Student: The target is the BRCT domain of DNA ligase from Ruminiclostridium cellulolyticum: QSEQIFENLNFVITGSVEQFKNRDELKDVIEEKGGKVTGAVTSKTNYLINNDNMSNSSKNKKAKELNISIITEAQFLEWLNNGVRPE

The starting binder is a nanobody: QVQLVETGGGLVQPGGSLRLSCTASGFSYSLLDMHWVRQAPGKGLEWLSSIGFNGNRTSYADSVKGRFTISRDNAKNTLYLQMNSLQPDDTAVYFCARLLSKEDLLGKGYWGQGTQVTVSS

How does it sit?

Tutor: The structures and binding outcomes here are all computed, not measured. Numbering is sequential along each chain rather than by an antibody scheme.

In the binder's CDR1, G26 and S28 hydrogen-bond to target K21, and S28 also to target E25. Binder L31 and L32 lie against the target, while binder D33 forms a salt bridge with target K33. In CDR2, F53 rests on target L80 and N81, and R57 pairs with target E3. In CDR3, R98 pairs with target D28. This design is the current lead until a variant outranks it.

Student: Binder L32 rests on target V29, and L100 grazes target D28, E31 and E32. How would L32→Y + L100→D fare?

Tutor: Likely worse than the current lead. No reliable pose emerges, so the new contacts are unknown. Tyrosine may be too bulky beside target V29, and aspartate may be repelled by the acidic patch.

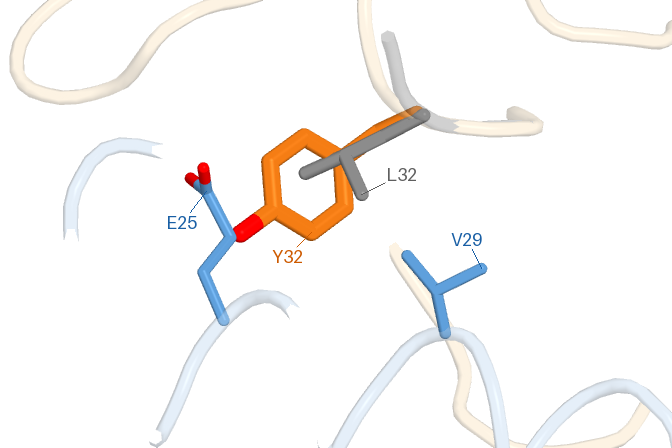
L32→Y overlaid on the earlier pose near target E25 and V29, with the old side chain gray, the new one orange and target residues blue. These views use one predicted model apiece and draw its polar contacts as dashes; only those that persist from model to model count as bonds in the text.

Student: Binder S101 has no stable contact, and K102 brushes target Q1. Say we make S101→D + K102→N: gain, loss or no real change?

Tutor: A predicted loss, with the binder's placement uncertain. Both changes make CDR3 more negative, which probably suits this acidic surface poorly.

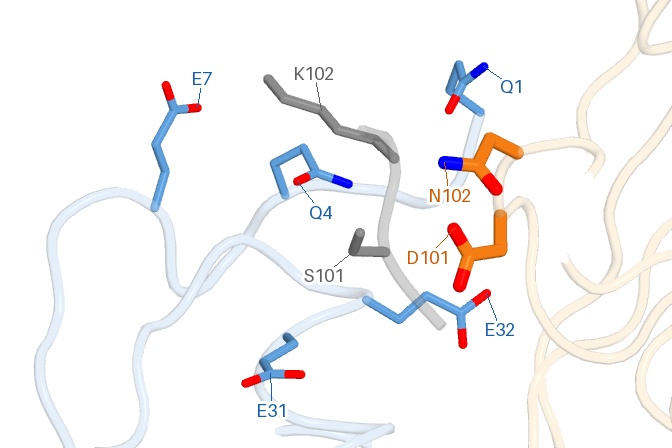
S101→D + K102→N overlaid on the earlier pose near target Q1, Q4, E7, E31 and E32.

Student: Binder S28 hydrogen-bonds to target E25 and the K21 backbone, while L31 lies against target Q19 and F20. Should I expect S28→T + L31→I to leave binding intact or change it?

Tutor: Expect a change for the worse. The pose is unresolved, but both new side chains branch next to the backbone, which could disturb a close fit despite their similar chemistry.

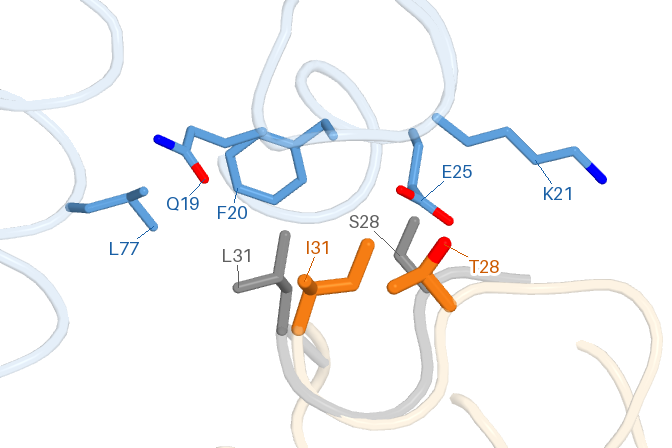
S28→T + L31→I overlaid on the earlier pose near target Q19, F20, K21, E25 and L77.

Student: Binder G52 and E103 have no lasting contacts, and S59 skims target Q1. My colleague thinks G52→E + S59→N + E103→Y binds more poorly. Is that so?

Tutor: No, it is predicted to bind more strongly and becomes the current lead. The pose shifts, and binder E52 forms a salt bridge with target K33, although it also approaches the like-charged target E3. Binder N59 and Y103 make no stable contacts. The bridge is a plausible cause, but the three changes come together.

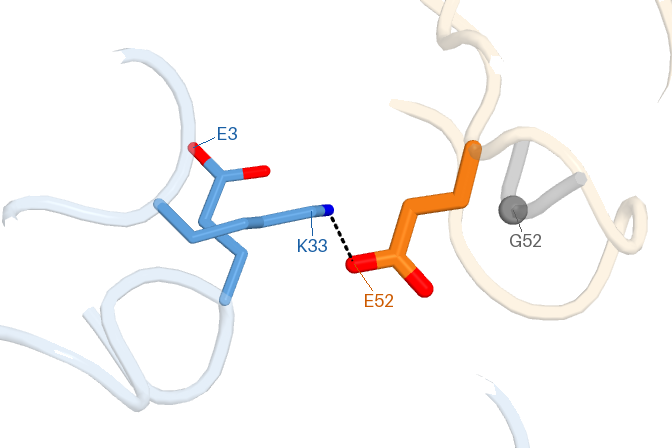
G52→E beside target E3 and K33.

Student: Binder L31 sits by target F20, N54 now grazes target N81, and L100 rests on target D28. Is complex formation favored or disfavored by L31→V + N54→S + L100→R?

Tutor: Strongly disfavored in the prediction, with no dependable pose. Valine may be too short to cover target F20, and arginine may fit badly despite its suitable charge.

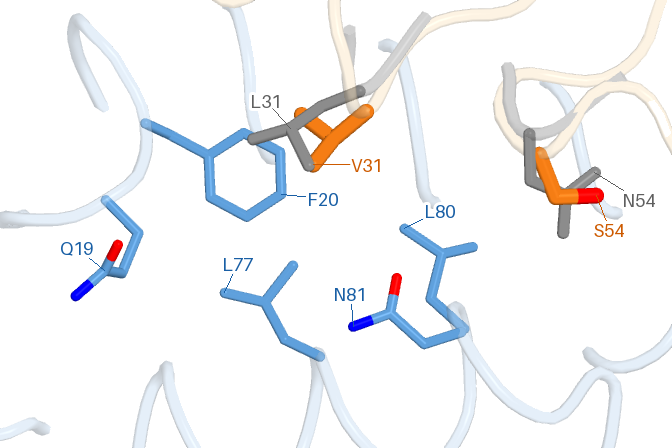
L31→V + N54→S near target Q19, F20, L77, L80 and N81.

Student: Binder F53 lies on target L80 and N81, and R57 now hydrogen-bonds to target S2. Would F53→L + R57→K be a step backward?

Tutor: Yes, predicted binding worsens greatly, and the placement is unclear. Leucine lacks the broad ring and lysine has fewer hydrogen-bond donors, so preserving hydrophobicity and charge may not be enough.

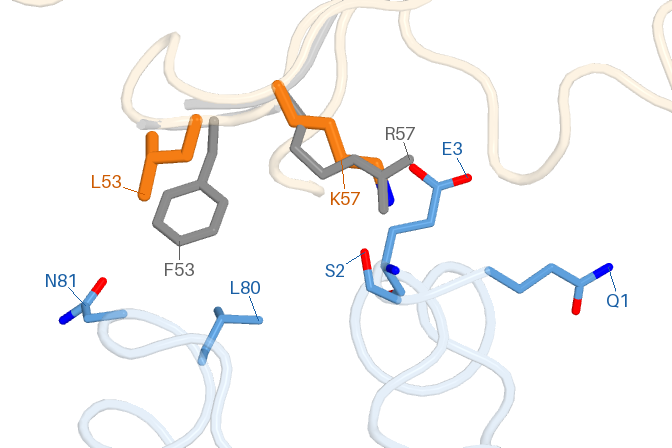
F53→L + R57→K overlaid on the earlier pose near target Q1, S2, E3, L80 and N81.

Student: Binder E52 pairs with target K33, R57 bonds to target S2, and K108 pairs with target D28. Were the binder to carry E52→S + R57→P + K108→S, how would it fare?

Tutor: Likely far worse than the current lead. No trustworthy pose results. Losing the charged partners of target K33 and D28 could explain it, and proline may also distort CDR2.

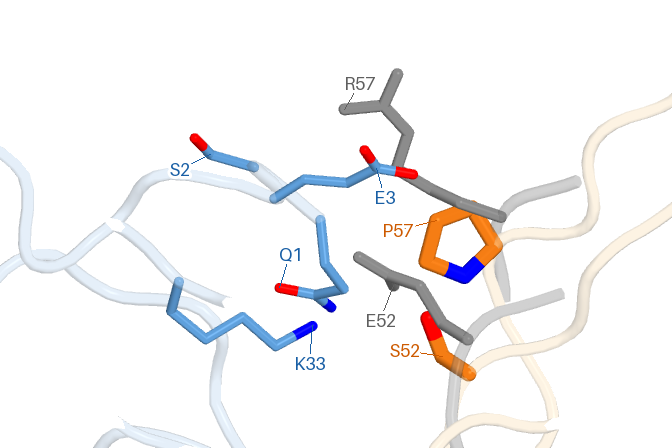
E52→S + R57→P near target Q1, S2, E3 and K33.

Student: Binder R57 bonds to target S2, while R98 now only brushes target D28, V29 and E32. With R57→T + R98→Y, is it gain, loss or no real change?

Tutor: A computed loss. Binder T57 just reaches target Q1, and Y98 rests on target D28. Hydrogen bonds appear from the binder's G26 backbone to target K21, and from binder N54 to the target's N81 backbone. Apparently they do not offset removing two positive charges opposite an acidic surface.

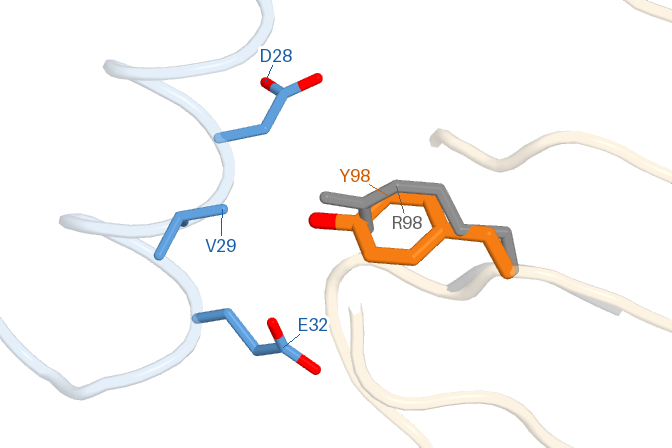
R98→Y beside target D28, V29 and E32.

Student: Binder Y29 has no consistent contact, and L99 skims target E32. Should Y29→F + L99→I leave binding intact or change it?

Tutor: Predicted binding changes greatly for the better, making this the current lead. Binder F29 still has no stable contact and I99 still skims target E32, so their own contacts do not explain the gain. Elsewhere, binder D33 gains hydrogen bonds to target S2 and, through its backbone, to target E32. Binder E52 settles against target S2, while F53 leaves target N81. Either change might help by adjusting how the loops sit.

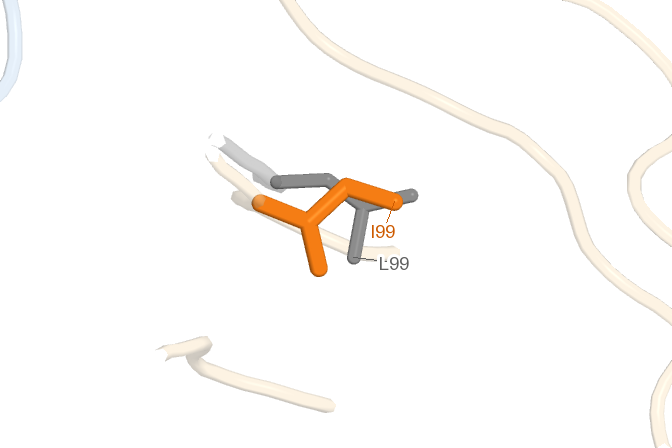
L99→I, with no target residue close enough to draw.

Student: Binder L31 rests on target F20, I99 grazes target E32, and D104 has no steady partner. Is my colleague right that L31→I + I99→L + D104→N binds more poorly?

Tutor: Yes, far more poorly by prediction, with no settled pose. Isoleucine may fit target F20 less well, and restoring leucine at binder position 99 may undo part of the previous gain.

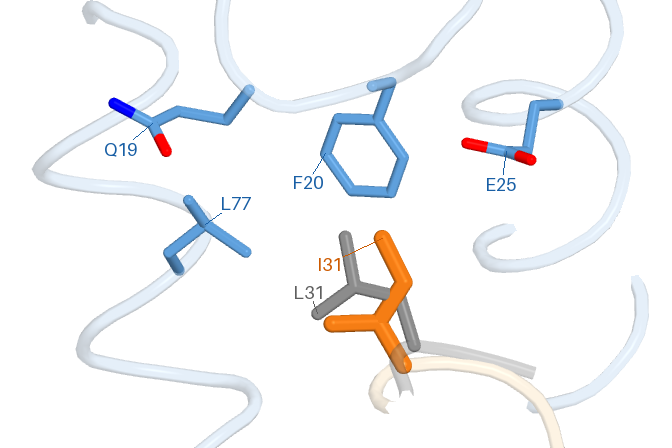
L31→I near target Q19, F20, E25 and L77.

Student: Binder L31 contacts target F20, F53 lies against target K33 and L80, and R98 again pairs with target D28. Does L31→D + F53→M + R98→Q favor or disfavor the complex?

Tutor: It is predicted to disfavor it heavily. The new contacts are uncertain, but putting a charge against target F20, removing an aromatic ring and giving up a salt bridge could each be costly.

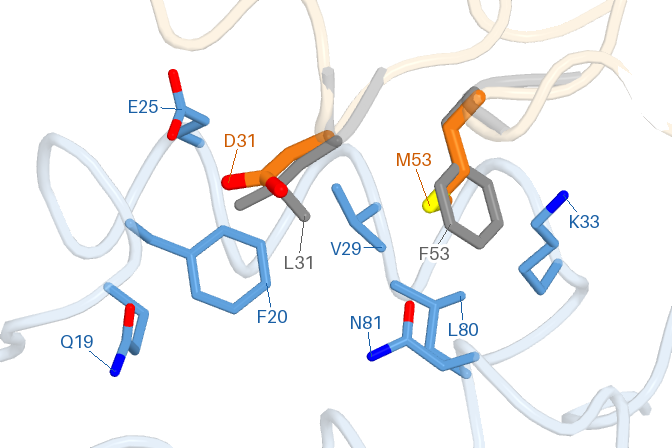
L31→D + F53→M overlaid on the earlier pose near target Q19, F20, E25, V29, K33, L80 and N81.

Student: Binder D33 bonds to target S2 and E32 and pairs with target K33. Binder L31 and R57 rest on target F20 and E3, respectively. Would L31→I + D33→N + R57→P be a step backward?

Tutor: Yes, a large one in modelled binding, and the pose is undetermined. Asparagine cannot keep the salt bridge, which may matter, though both other changes also appear in earlier losing variants.

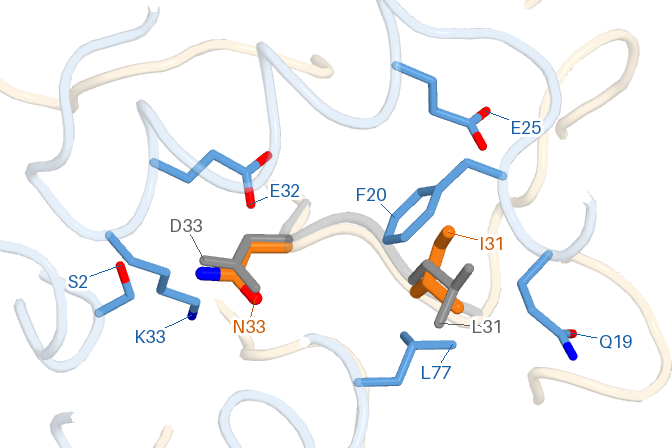
L31→I + D33→N overlaid on the earlier pose near target S2, Q19, F20, E25, E32, K33 and L77.

Student: Binder S28 bonds to target E25, and D33 engages target S2, E32 and K33. How would S28→D + D33→S compare with the current lead?

Tutor: Likely far worse, with no reliable placement. Aspartate at binder position 28 probably repels target E25, while serine at 33 offers target K33 no countercharge.

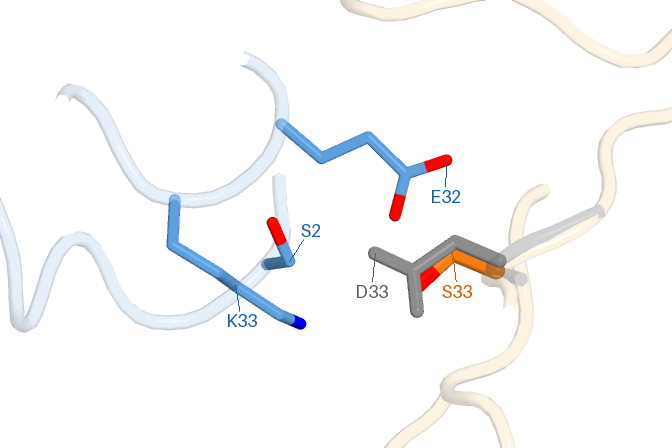
D33→S overlaid on the earlier pose near target S2, E32 and K33.

Student: Binder N59 now hydrogen-bonds to the backbone of target Q1, a residue that binder K102 brushes. Say we introduce N59→L + K102→T: gain, loss or neither?

Tutor: A large predicted loss. Binder L59 lies against target Q1 without the hydrogen bond, and T102 has no stable contact. Binder E52 leaves target S2 and nears the like-charged E3, while binder K108 loses its packing against target D28. The missing hydrogen bond or positive charge may have helped position the binder.

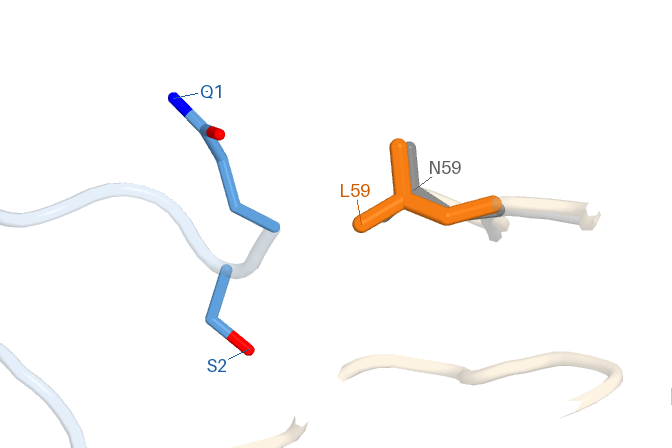
N59→L beside target Q1 and S2.

Student: Binder S28 bonds to target E25, N59 bonds to target Q1, and K102 grazes that same residue. Would S28→T + N59→S + K102→R leave binding intact?

Tutor: No, expect it to become much worse. The pose is uncertain, but charge is preserved, which suggests a problem of shape. Threonine may crowd target E25, or serine may fall short of target Q1.

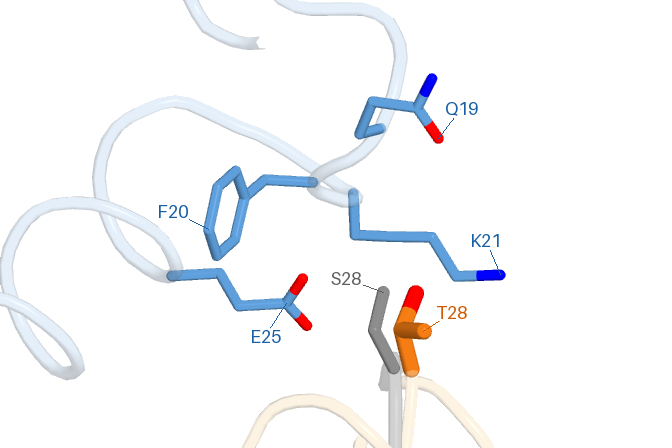
S28→T overlaid on the earlier pose near target Q19, F20, K21 and E25.

Student: Binder K102 skims target Q1, and K108 forms salt bridges with target D24 and D28. My colleague expects weaker binding from K102→F + K108→Q. Do you agree?

Tutor: Yes, it is predicted to be much weaker, with no clear pose. Glutamine cannot replace those bridges, a likely cause, although the phenylalanine's effect cannot be separated out.

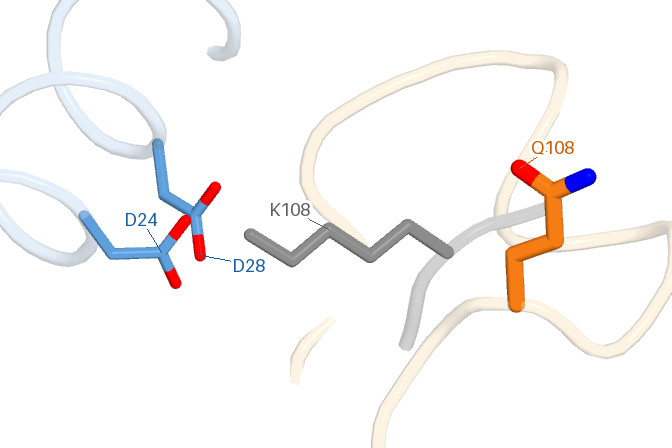
K108→Q overlaid on the earlier pose near target D24 and D28.

Student: Which design ranks highest overall?

Tutor: The one carrying Y29→F + G52→E + S59→N + L99→I + E103→Y. It is predicted to bind far better than the start, with a confidently modelled interface: QVQLVETGGGLVQPGGSLRLSCTASGFSFSLLDMHWVRQAPGKGLEWLSSIEFNGNRTNYADSVKGRFTISRDNAKNTLYLQMNSLQPDDTAVYFCARILSKYDLLGKGYWGQGTQVTVSS

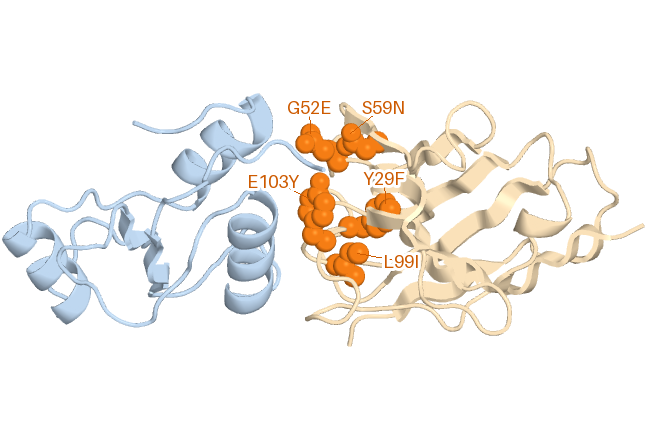
The whole final complex, with the target pale blue, the binder pale orange and side chains that differ from the start as orange spheres.

Student: What does this target want from a binder?

Tutor: The predictions favor matching charges locally: basic binder R98 and K108 against target D28, with K108 also reaching target D24, and acidic binder D33 and E52 around target K33.

They favor well-fitted hydrophobic side chains too: binder L31 on target F20, L32 on target E25 and V29, and aromatic F53 on target K33 and L80. Small, polar binder S28 bonds to target E25, and N59 to the target's Q1 backbone. Binder R57, L100 and Y103 add packing, while F29 and I99 are favored as a pair despite little direct contact.

Because the changes come in groups, individual preferences remain inferences. Still, the predictions argue against stripping positive charge from CDR3, placing acids at binder positions 28, 31 or 100, putting proline at 57, or assuming that similar side chains are interchangeable at 28, 31 and 53.